User: My target is an Ig domain-containing protein from Streptococcaceae. The site is mostly loops, with a small contribution from strands, and the binder is a nanobody.

Target sequence: MITADDATVTEKAPISPIPVTVTDEDDDTIAIDPNDVTGLPDGLAYNPATEAIEGTPTVSDWGTTEESRDFPVEIKATDGAGNEATKTITITVQRDTDGDGDPDVTDPDDDGIKDEDDKNPKTDT

Starting nanobody: QLQLVESGGGLVQAGGSMRLSCAASRNDDSWLYGWHRQAPGKQRELVAKIYRDPTAYADSVKGRFTISRDNTKNTVYLQMNSLKVEDTAVYYCAAKIFRGKRVYWGQGTQVTVSS

Computed backbone of the complex, before any changes:
Amino acid sequence: MITADDATVTEKAPISPIPVTVTDEDDDTIAIDPNDVTGLPDGLAYNPATEAIEGTPTVSDWGTTEESRDFPVEIKATDGAGNEATKTITITVQRDTDGDGDPDVTDPDDDGIKDEDDKNPKTDT
Amino acid sequence: QLQLVESGGGLVQAGGSMRLSCAASRNDDSWLYGWHRQAPGKQRELVAKIYRDPTAYADSVKGRFTISRDNTKNTVYLQMNSLKVEDTAVYYCAAKIFRGKRVYWGQGTQVTVSS
Repeated sequence: MITADDATVTEKAPISPIPVTVTDEDDDTIAIDPNDVTGLPDGLAYNPATEAIEGTPTVSDWGTTEESRDFPVEIKATDGAGNEATKTITITVQRDTDGDGDPDVTDPDDDGIKDEDDKNPKTDT
Repeated sequence: QLQLVESGGGLVQAGGSMRLSCAASRNDDSWLYGWHRQAPGKQRELVAKIYRDPTAYADSVKGRFTISRDNTKNTVYLQMNSLKVEDTAVYYCAAKIFRGKRVYWGQGTQVTVSS
């Protein structure tokens, strides 16, 4: 049985690892082949030692108005008896144009007024 | 065929350190290597595993054991520090080769921790 949830991550920053595990009561050596986790955004890979998707995702071809992109990721597990299971999750990569770790969509009023006040702190801290 | 040979086991006092080695007859950085152990009367349990650089550990050994590998020598290591009597077990090296393969095991090496 494959356990994995959909996730939303921000481009150009290391993600919080996305757990992807497989359980089989009869086979305590079962592990997911990294090559059987397909559809990942560039910069992400499955690590069978930590049992998670890890890395820093990038999208090189954002459309002009595109703020995020959904990636359907297929996970295939094969047990020691040759049985196969699959699961598909969606990884949503949020655009982060300036690479500051905050996705563009989380700053909808980025006119700088509130941050400008914080950016020019007086000596009164 | 892949062959795994463990070495480095023996008798050690509690609080001491020991390094186990697992020599592989072939090596590929895409294989999942692991150390397992089996204490008398108990089931074999995972201790640590490594895929390329990143590693994972059983909770009982975190902070005390370190798995590493040296591709130039086709060898995987388990550095065991702050050993406890409950670490006494036969330690087995394992390699999972994903495409069309199953787990390969070594013969095991005994580690005995005396108080």

How should I read the comparisons?

Model: All structures and changes in binding are computed by a model, and none is measured. Each mutant is built on the running best, initially the starting nanobody, and compared with it. Substitutions are always in the binder, and numbering is sequential along each chain, following no antibody scheme.

User: What does glycine in place of Pro54 do? This CDR2 proline rests against target Asn47.

Model: The mutant ranks far worse and has no reliable predicted pose. Glycine may loosen the loop in this sequence context, though no contacts are available to confirm that.

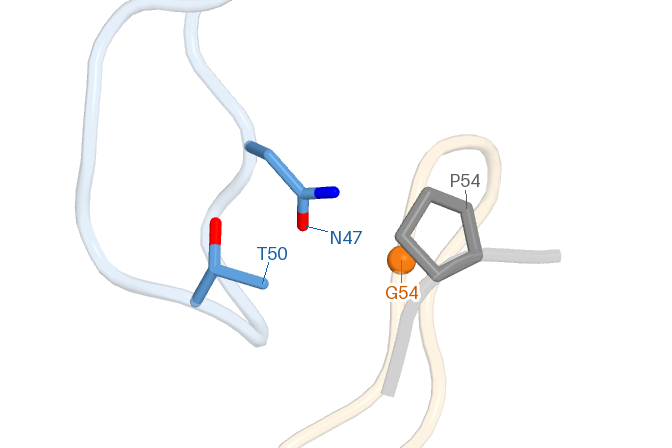
Glycine (orange) in place of Pro54 (gray), overlaid on the earlier pose beside target Asn47 and Thr50 (blue). Only one of the repeated predictions is pictured each time, with dashes for its possible hydrogen bonds; the text goes by what most predictions agree on, which may be fewer bonds.

User: And asparagine in place of Phe98, in CDR3? The ring lies against target Ala31, Ile32, Asp33, Pro34 and Pro48.

Model: That is predicted to be very damaging, and the model cannot place the binder confidently. A small polar amide probably cannot cover this largely nonpolar patch.

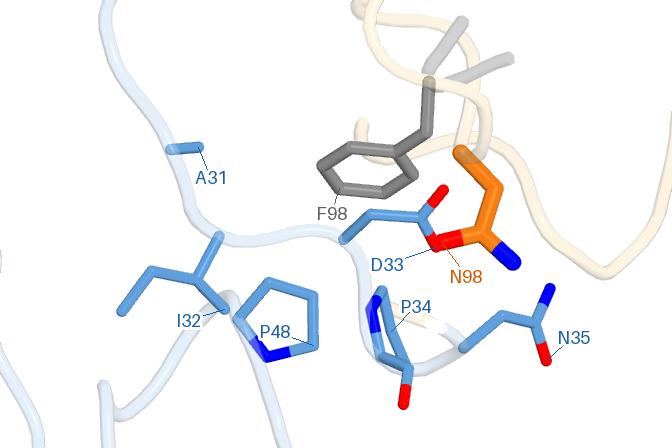
Asparagine in place of Phe98, overlaid on the earlier pose near target Ala31 through Asn35 and Pro48.

User: Suppose that asparagine comes with valine in place of Tyr51, a CDR2 residue touching target Pro34, Pro48 and Ala49.

Model: The pair scores far below the start, with no dependable pose. Both rings that meet the target's prolines are gone, but asparagine is damaging alone, so valine's share is unknown.

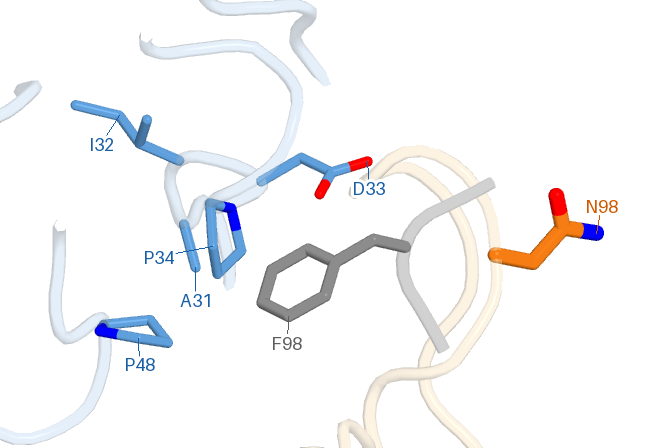
Asparagine in place of Phe98, overlaid on the earlier pose near target Ala31 through Pro34 and Pro48.

User: What about glycine in place of Pro54 with threonine in place of Lys96? That CDR3 lysine only grazes target Thr29.

Model: The calculation strongly disfavors it and leaves the pose uncertain. The glycine could account for this, so it says little about threonine.

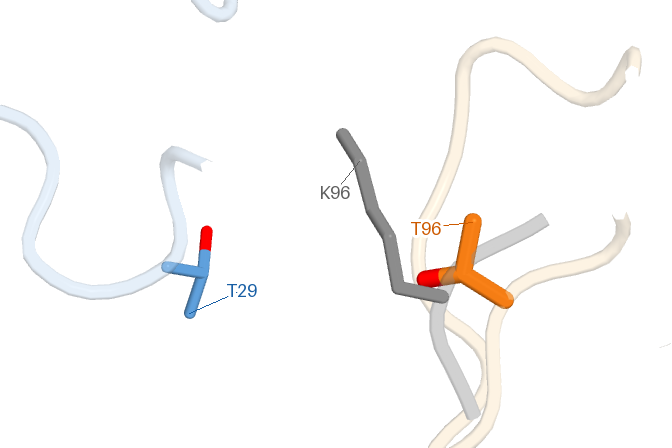
Threonine in place of Lys96, overlaid on the earlier pose beside target Thr29.

User: Binder Ala56, in CDR2, brushes target Ala49 and Thr50. How does tryptophan in place of Ala56 fare?

Model: It is expected to hurt badly, and no trustworthy pose emerges. There may be too little room for an indole where a methyl group sits.

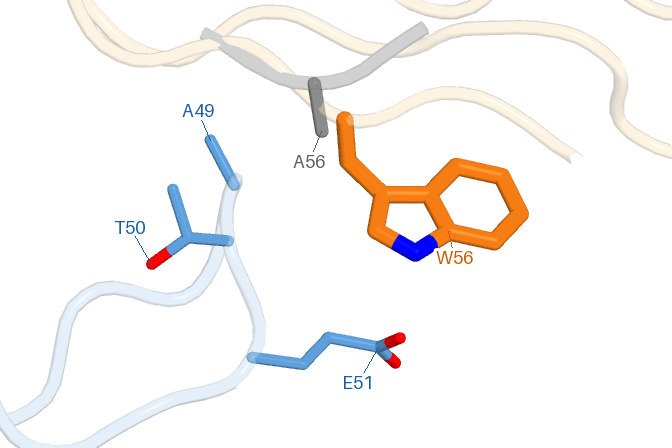
Tryptophan in place of Ala56, with target Ala49, Thr50 and Glu51.

User: What of isoleucine in place of Tyr51 and arginine in place of Phe98, the rings that share target Pro34 and Pro48?

Model: This mutant ranks far worse, without a settled pose. A branched chain and a flexible charged one plausibly fit prolines less well than flat rings do, although their effects cannot be separated.

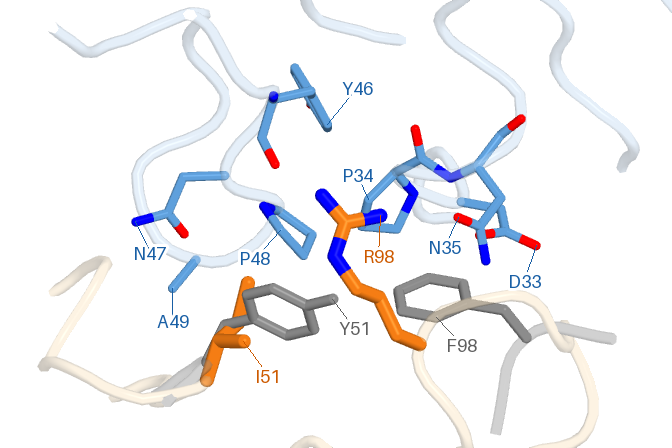
Isoleucine in place of Tyr51 and arginine in place of Phe98, overlaid on the earlier pose near target Asp33, Pro34, Pro48 and Ala49.

User: And just phenylalanine in place of Tyr51, against target Pro34, Pro48 and Ala49?

Model: It scores far below the start and cannot be placed reliably. Only the hydroxyl is removed, so that group seems to matter, though the tyrosine's contacts do not show why.

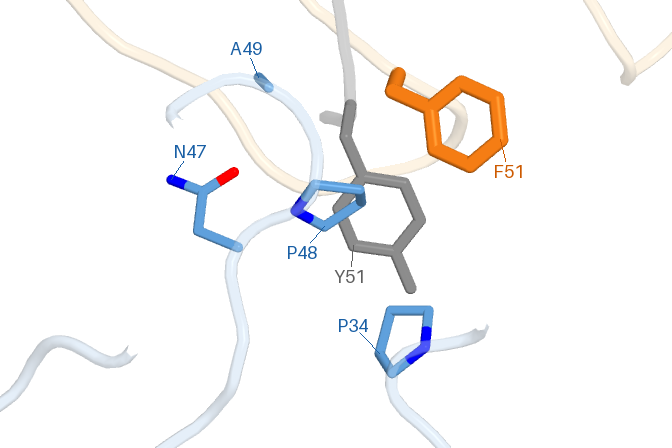
Phenylalanine in place of Tyr51, with target Pro34, Asn47, Pro48 and Ala49.

User: Binder Lys49, in CDR2, touches target Ala49 and forms a salt bridge with target Glu51. What about tyrosine in place of Lys49, plus histidine in place of Lys96 near target Thr29?

Model: Together they are predicted to be highly damaging, and the pose is unresolved. Losing the charge pair is a likely cause, but histidine may contribute.

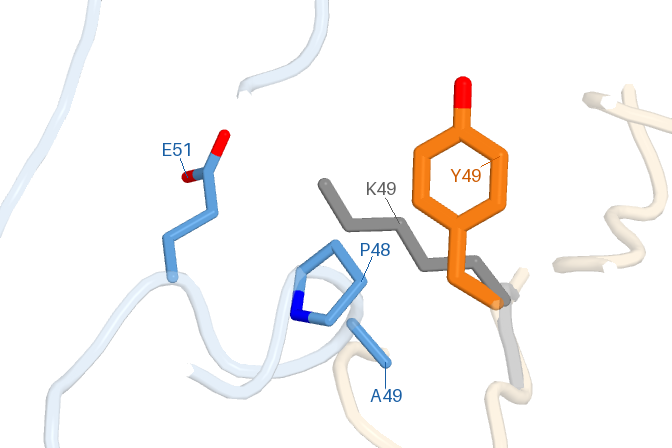
Tyrosine in place of Lys49, overlaid on the earlier pose near target Pro48, Ala49 and Glu51.

User: Binder Leu32, in CDR1, also meets target Pro48 and Ala49. What happens with phenylalanine in place of both Leu32 and Tyr51?

Model: The calculation heavily disfavors this mutant and finds no convincing pose. The substitution at 51 does that alone, leaving the effect at 32 unclear.

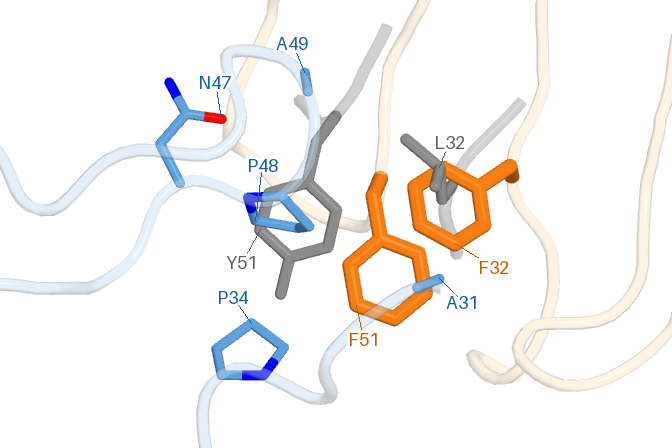
Phenylalanine in place of Leu32 and Tyr51, with target Ala31, Pro34, Pro48 and Ala49.

User: What about tryptophan in place of Phe98, over target Ala31 through Pro34 and Pro48?

Model: It ranks better and becomes the running best. Tryptophan touches the same residues, while in the binder's framework His36 gains packing against target Thr29, and Arg44 against target Asp28. The broader ring probably covers the patch more fully and may settle the framework closer.

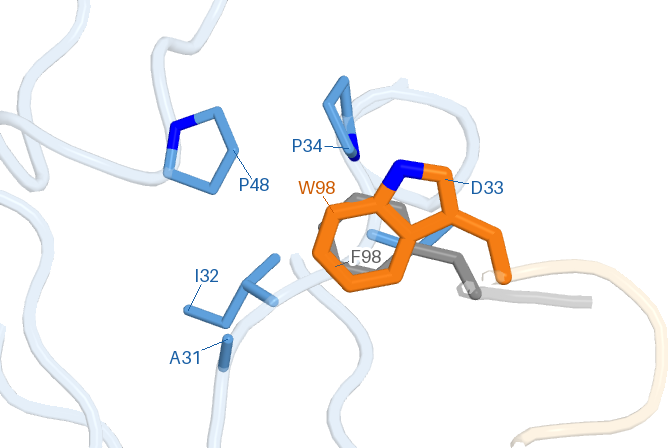
Tryptophan in place of Phe98, with target Ala31 through Pro34 and Pro48.

User: With Trp98 carried forward, how does glycine in place of Pro54 fare beside target Asn47?

Model: It scores far below the running best, with no reliable pose. Tryptophan apparently cannot offset whatever the glycine costs.

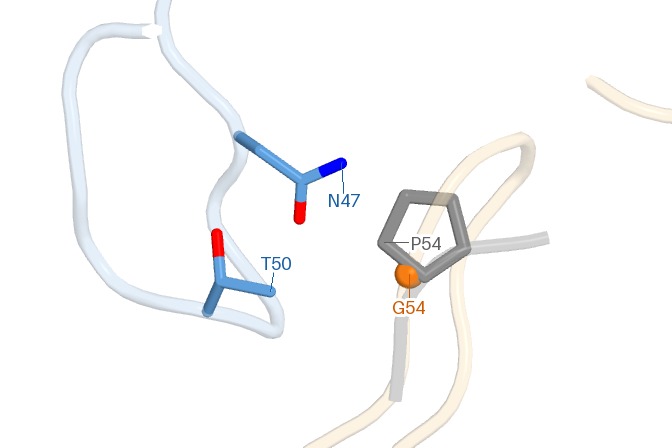
Glycine in place of Pro54, overlaid on the earlier pose beside target Asn47 and Thr50.

User: And leucine in place of both Pro54 and Lys96? The proline meets target Asn47, and the lysine now hydrogen-bonds to the backbone of target Thr29.

Model: These are expected to hurt greatly. Leu54 still rests on target Asn47, but Leu96 only skims target Thr29 and Ala31. Binder His36 also loses its hydrogen bond to target Asp28 and its packing there and on Thr29. Leucine's side chain cannot donate a hydrogen bond, which may unsettle this region, though neither substitution is isolated.

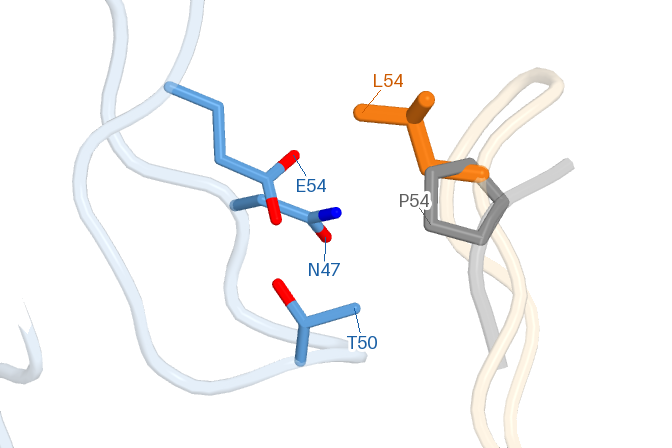
Leucine in place of Pro54, with target Asn47, Thr50 and Glu54.

User: What does tyrosine in place of Pro54 do at the contact with target Asn47?

Model: The mutant ranks far worse, and its placement is uncertain. The bulky ring may crowd the target or reshape the binder's loop.

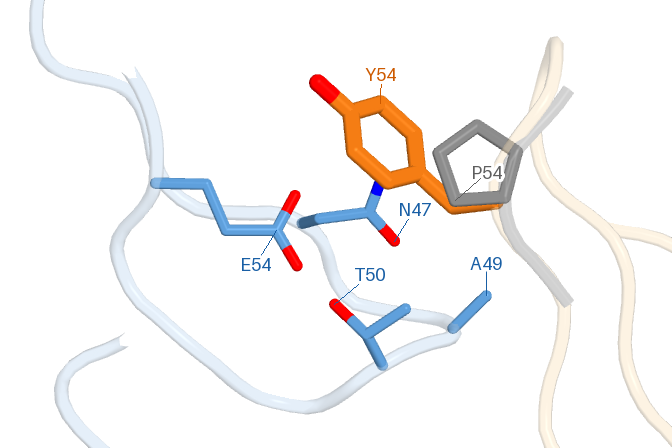
Tyrosine in place of Pro54, overlaid on the earlier pose near target Asn47, Ala49, Thr50 and Glu54.

User: Consider alanine in place of Pro54, by target Asn47, with leucine in place of Trp98, on the patch around target Pro34.

Model: That scores below the running best. Ala54 lightly touches target Asn47, Ala49 and Thr50, and Leu98 keeps only target Asp33 and Pro48. Binder His36 loses its hydrogen bond to target Asp28 and its packing on Thr29, and binder Arg44 stops packing against that aspartate. Reduced coverage at 98 is a plausible cause, though alanine may share responsibility.

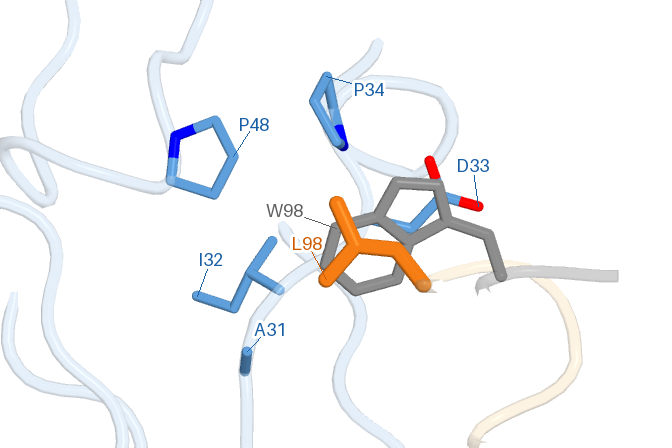
Leucine in place of Trp98, with target Ala31 through Pro34 and Pro48.

User: How about leucine in place of Lys49 and methionine in place of Tyr51? The lysine touches target Ala49, pairs with Glu51 and hydrogen-bonds to the Pro48 backbone, while the tyrosine covers target Pro34, Pro48 and Ala49.

Model: The combination is predicted to be severely damaging, with no credible pose. Removing both the charge and the ring probably strips away much of CDR2's grip.

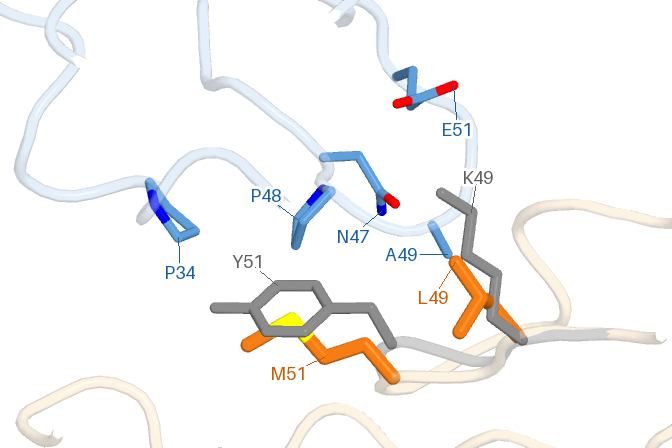
Leucine in place of Lys49 and methionine in place of Tyr51, overlaid on the earlier pose near target Pro34, Pro48, Ala49 and Glu51.

User: And glycine in place of Pro54, by target Asn47, with leucine in place of Gly100, a CDR3 residue without steady target contact?

Model: This ranks far better and becomes the running best. Gly54 just brushes target Asn47, Ala49 and Thr50, and Leu100 makes no lasting contact. Binder Tyr51 gains a backbone hydrogen bond to target Asn47, while binder Lys101 loses its packing on target Thr78. Since Gly54 alone is damaging, Leu100 makes the difference here, but its contacts do not explain how. It might restrict CDR3's shape while glycine lets CDR2 adjust.

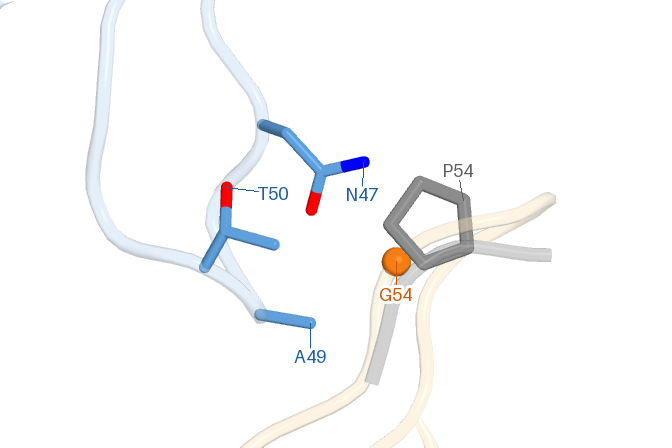
Glycine in place of Pro54, with target Asn47, Ala49 and Thr50.

User: Which design is best overall?

Model: The one carrying Gly54, Trp98 and Leu100, which ranks far better than the start: QLQLVESGGGLVQAGGSMRLSCAASRNDDSWLYGWHRQAPGKQRELVAKIYRDGTAYADSVKGRFTISRDNTKNTVYLQMNSLKVEDTAVYYCAAKIWRLKRVYWGQGTQVTVSS

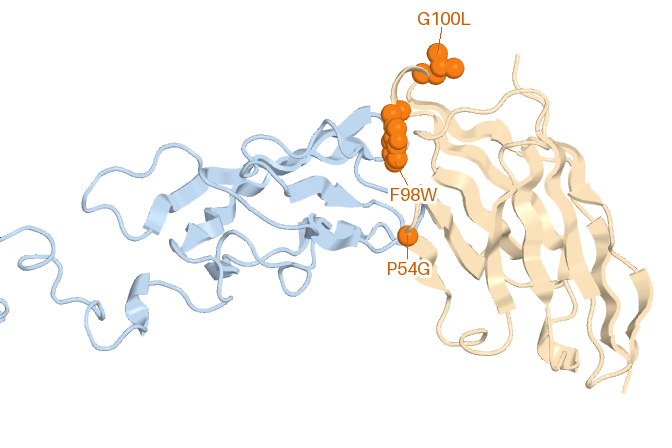
The whole final complex, with the target pale blue, the binder pale orange and the substitutions Gly54, Trp98 and Leu100 as orange spheres.

User: What does this target want from a binder?

Model: The predictions favor a broad aromatic at binder position 98, preferably tryptophan, over target Ala31 through Pro34 and Pro48. They favor tyrosine at 51, hydroxyl included, against the same prolines, and lysine at 49 opposite target Glu51, with binder Leu32 adding nonpolar contact nearby. Target Asp28 is met by a hydrogen bond from binder His36 and a salt bridge from Arg44. Target Thr29 takes a backbone hydrogen bond from binder Lys96 and packing from Val103 and Trp105.

The calculation disfavors mutants that lose the ring at 98, replace Tyr51 or put large aromatics at 54 or 56. Replacing Lys49 or Lys96 also looks risky, though that evidence comes only from paired substitutions. Position 54 depends on context: the predictions favor keeping proline unless glycine comes together with Leu100.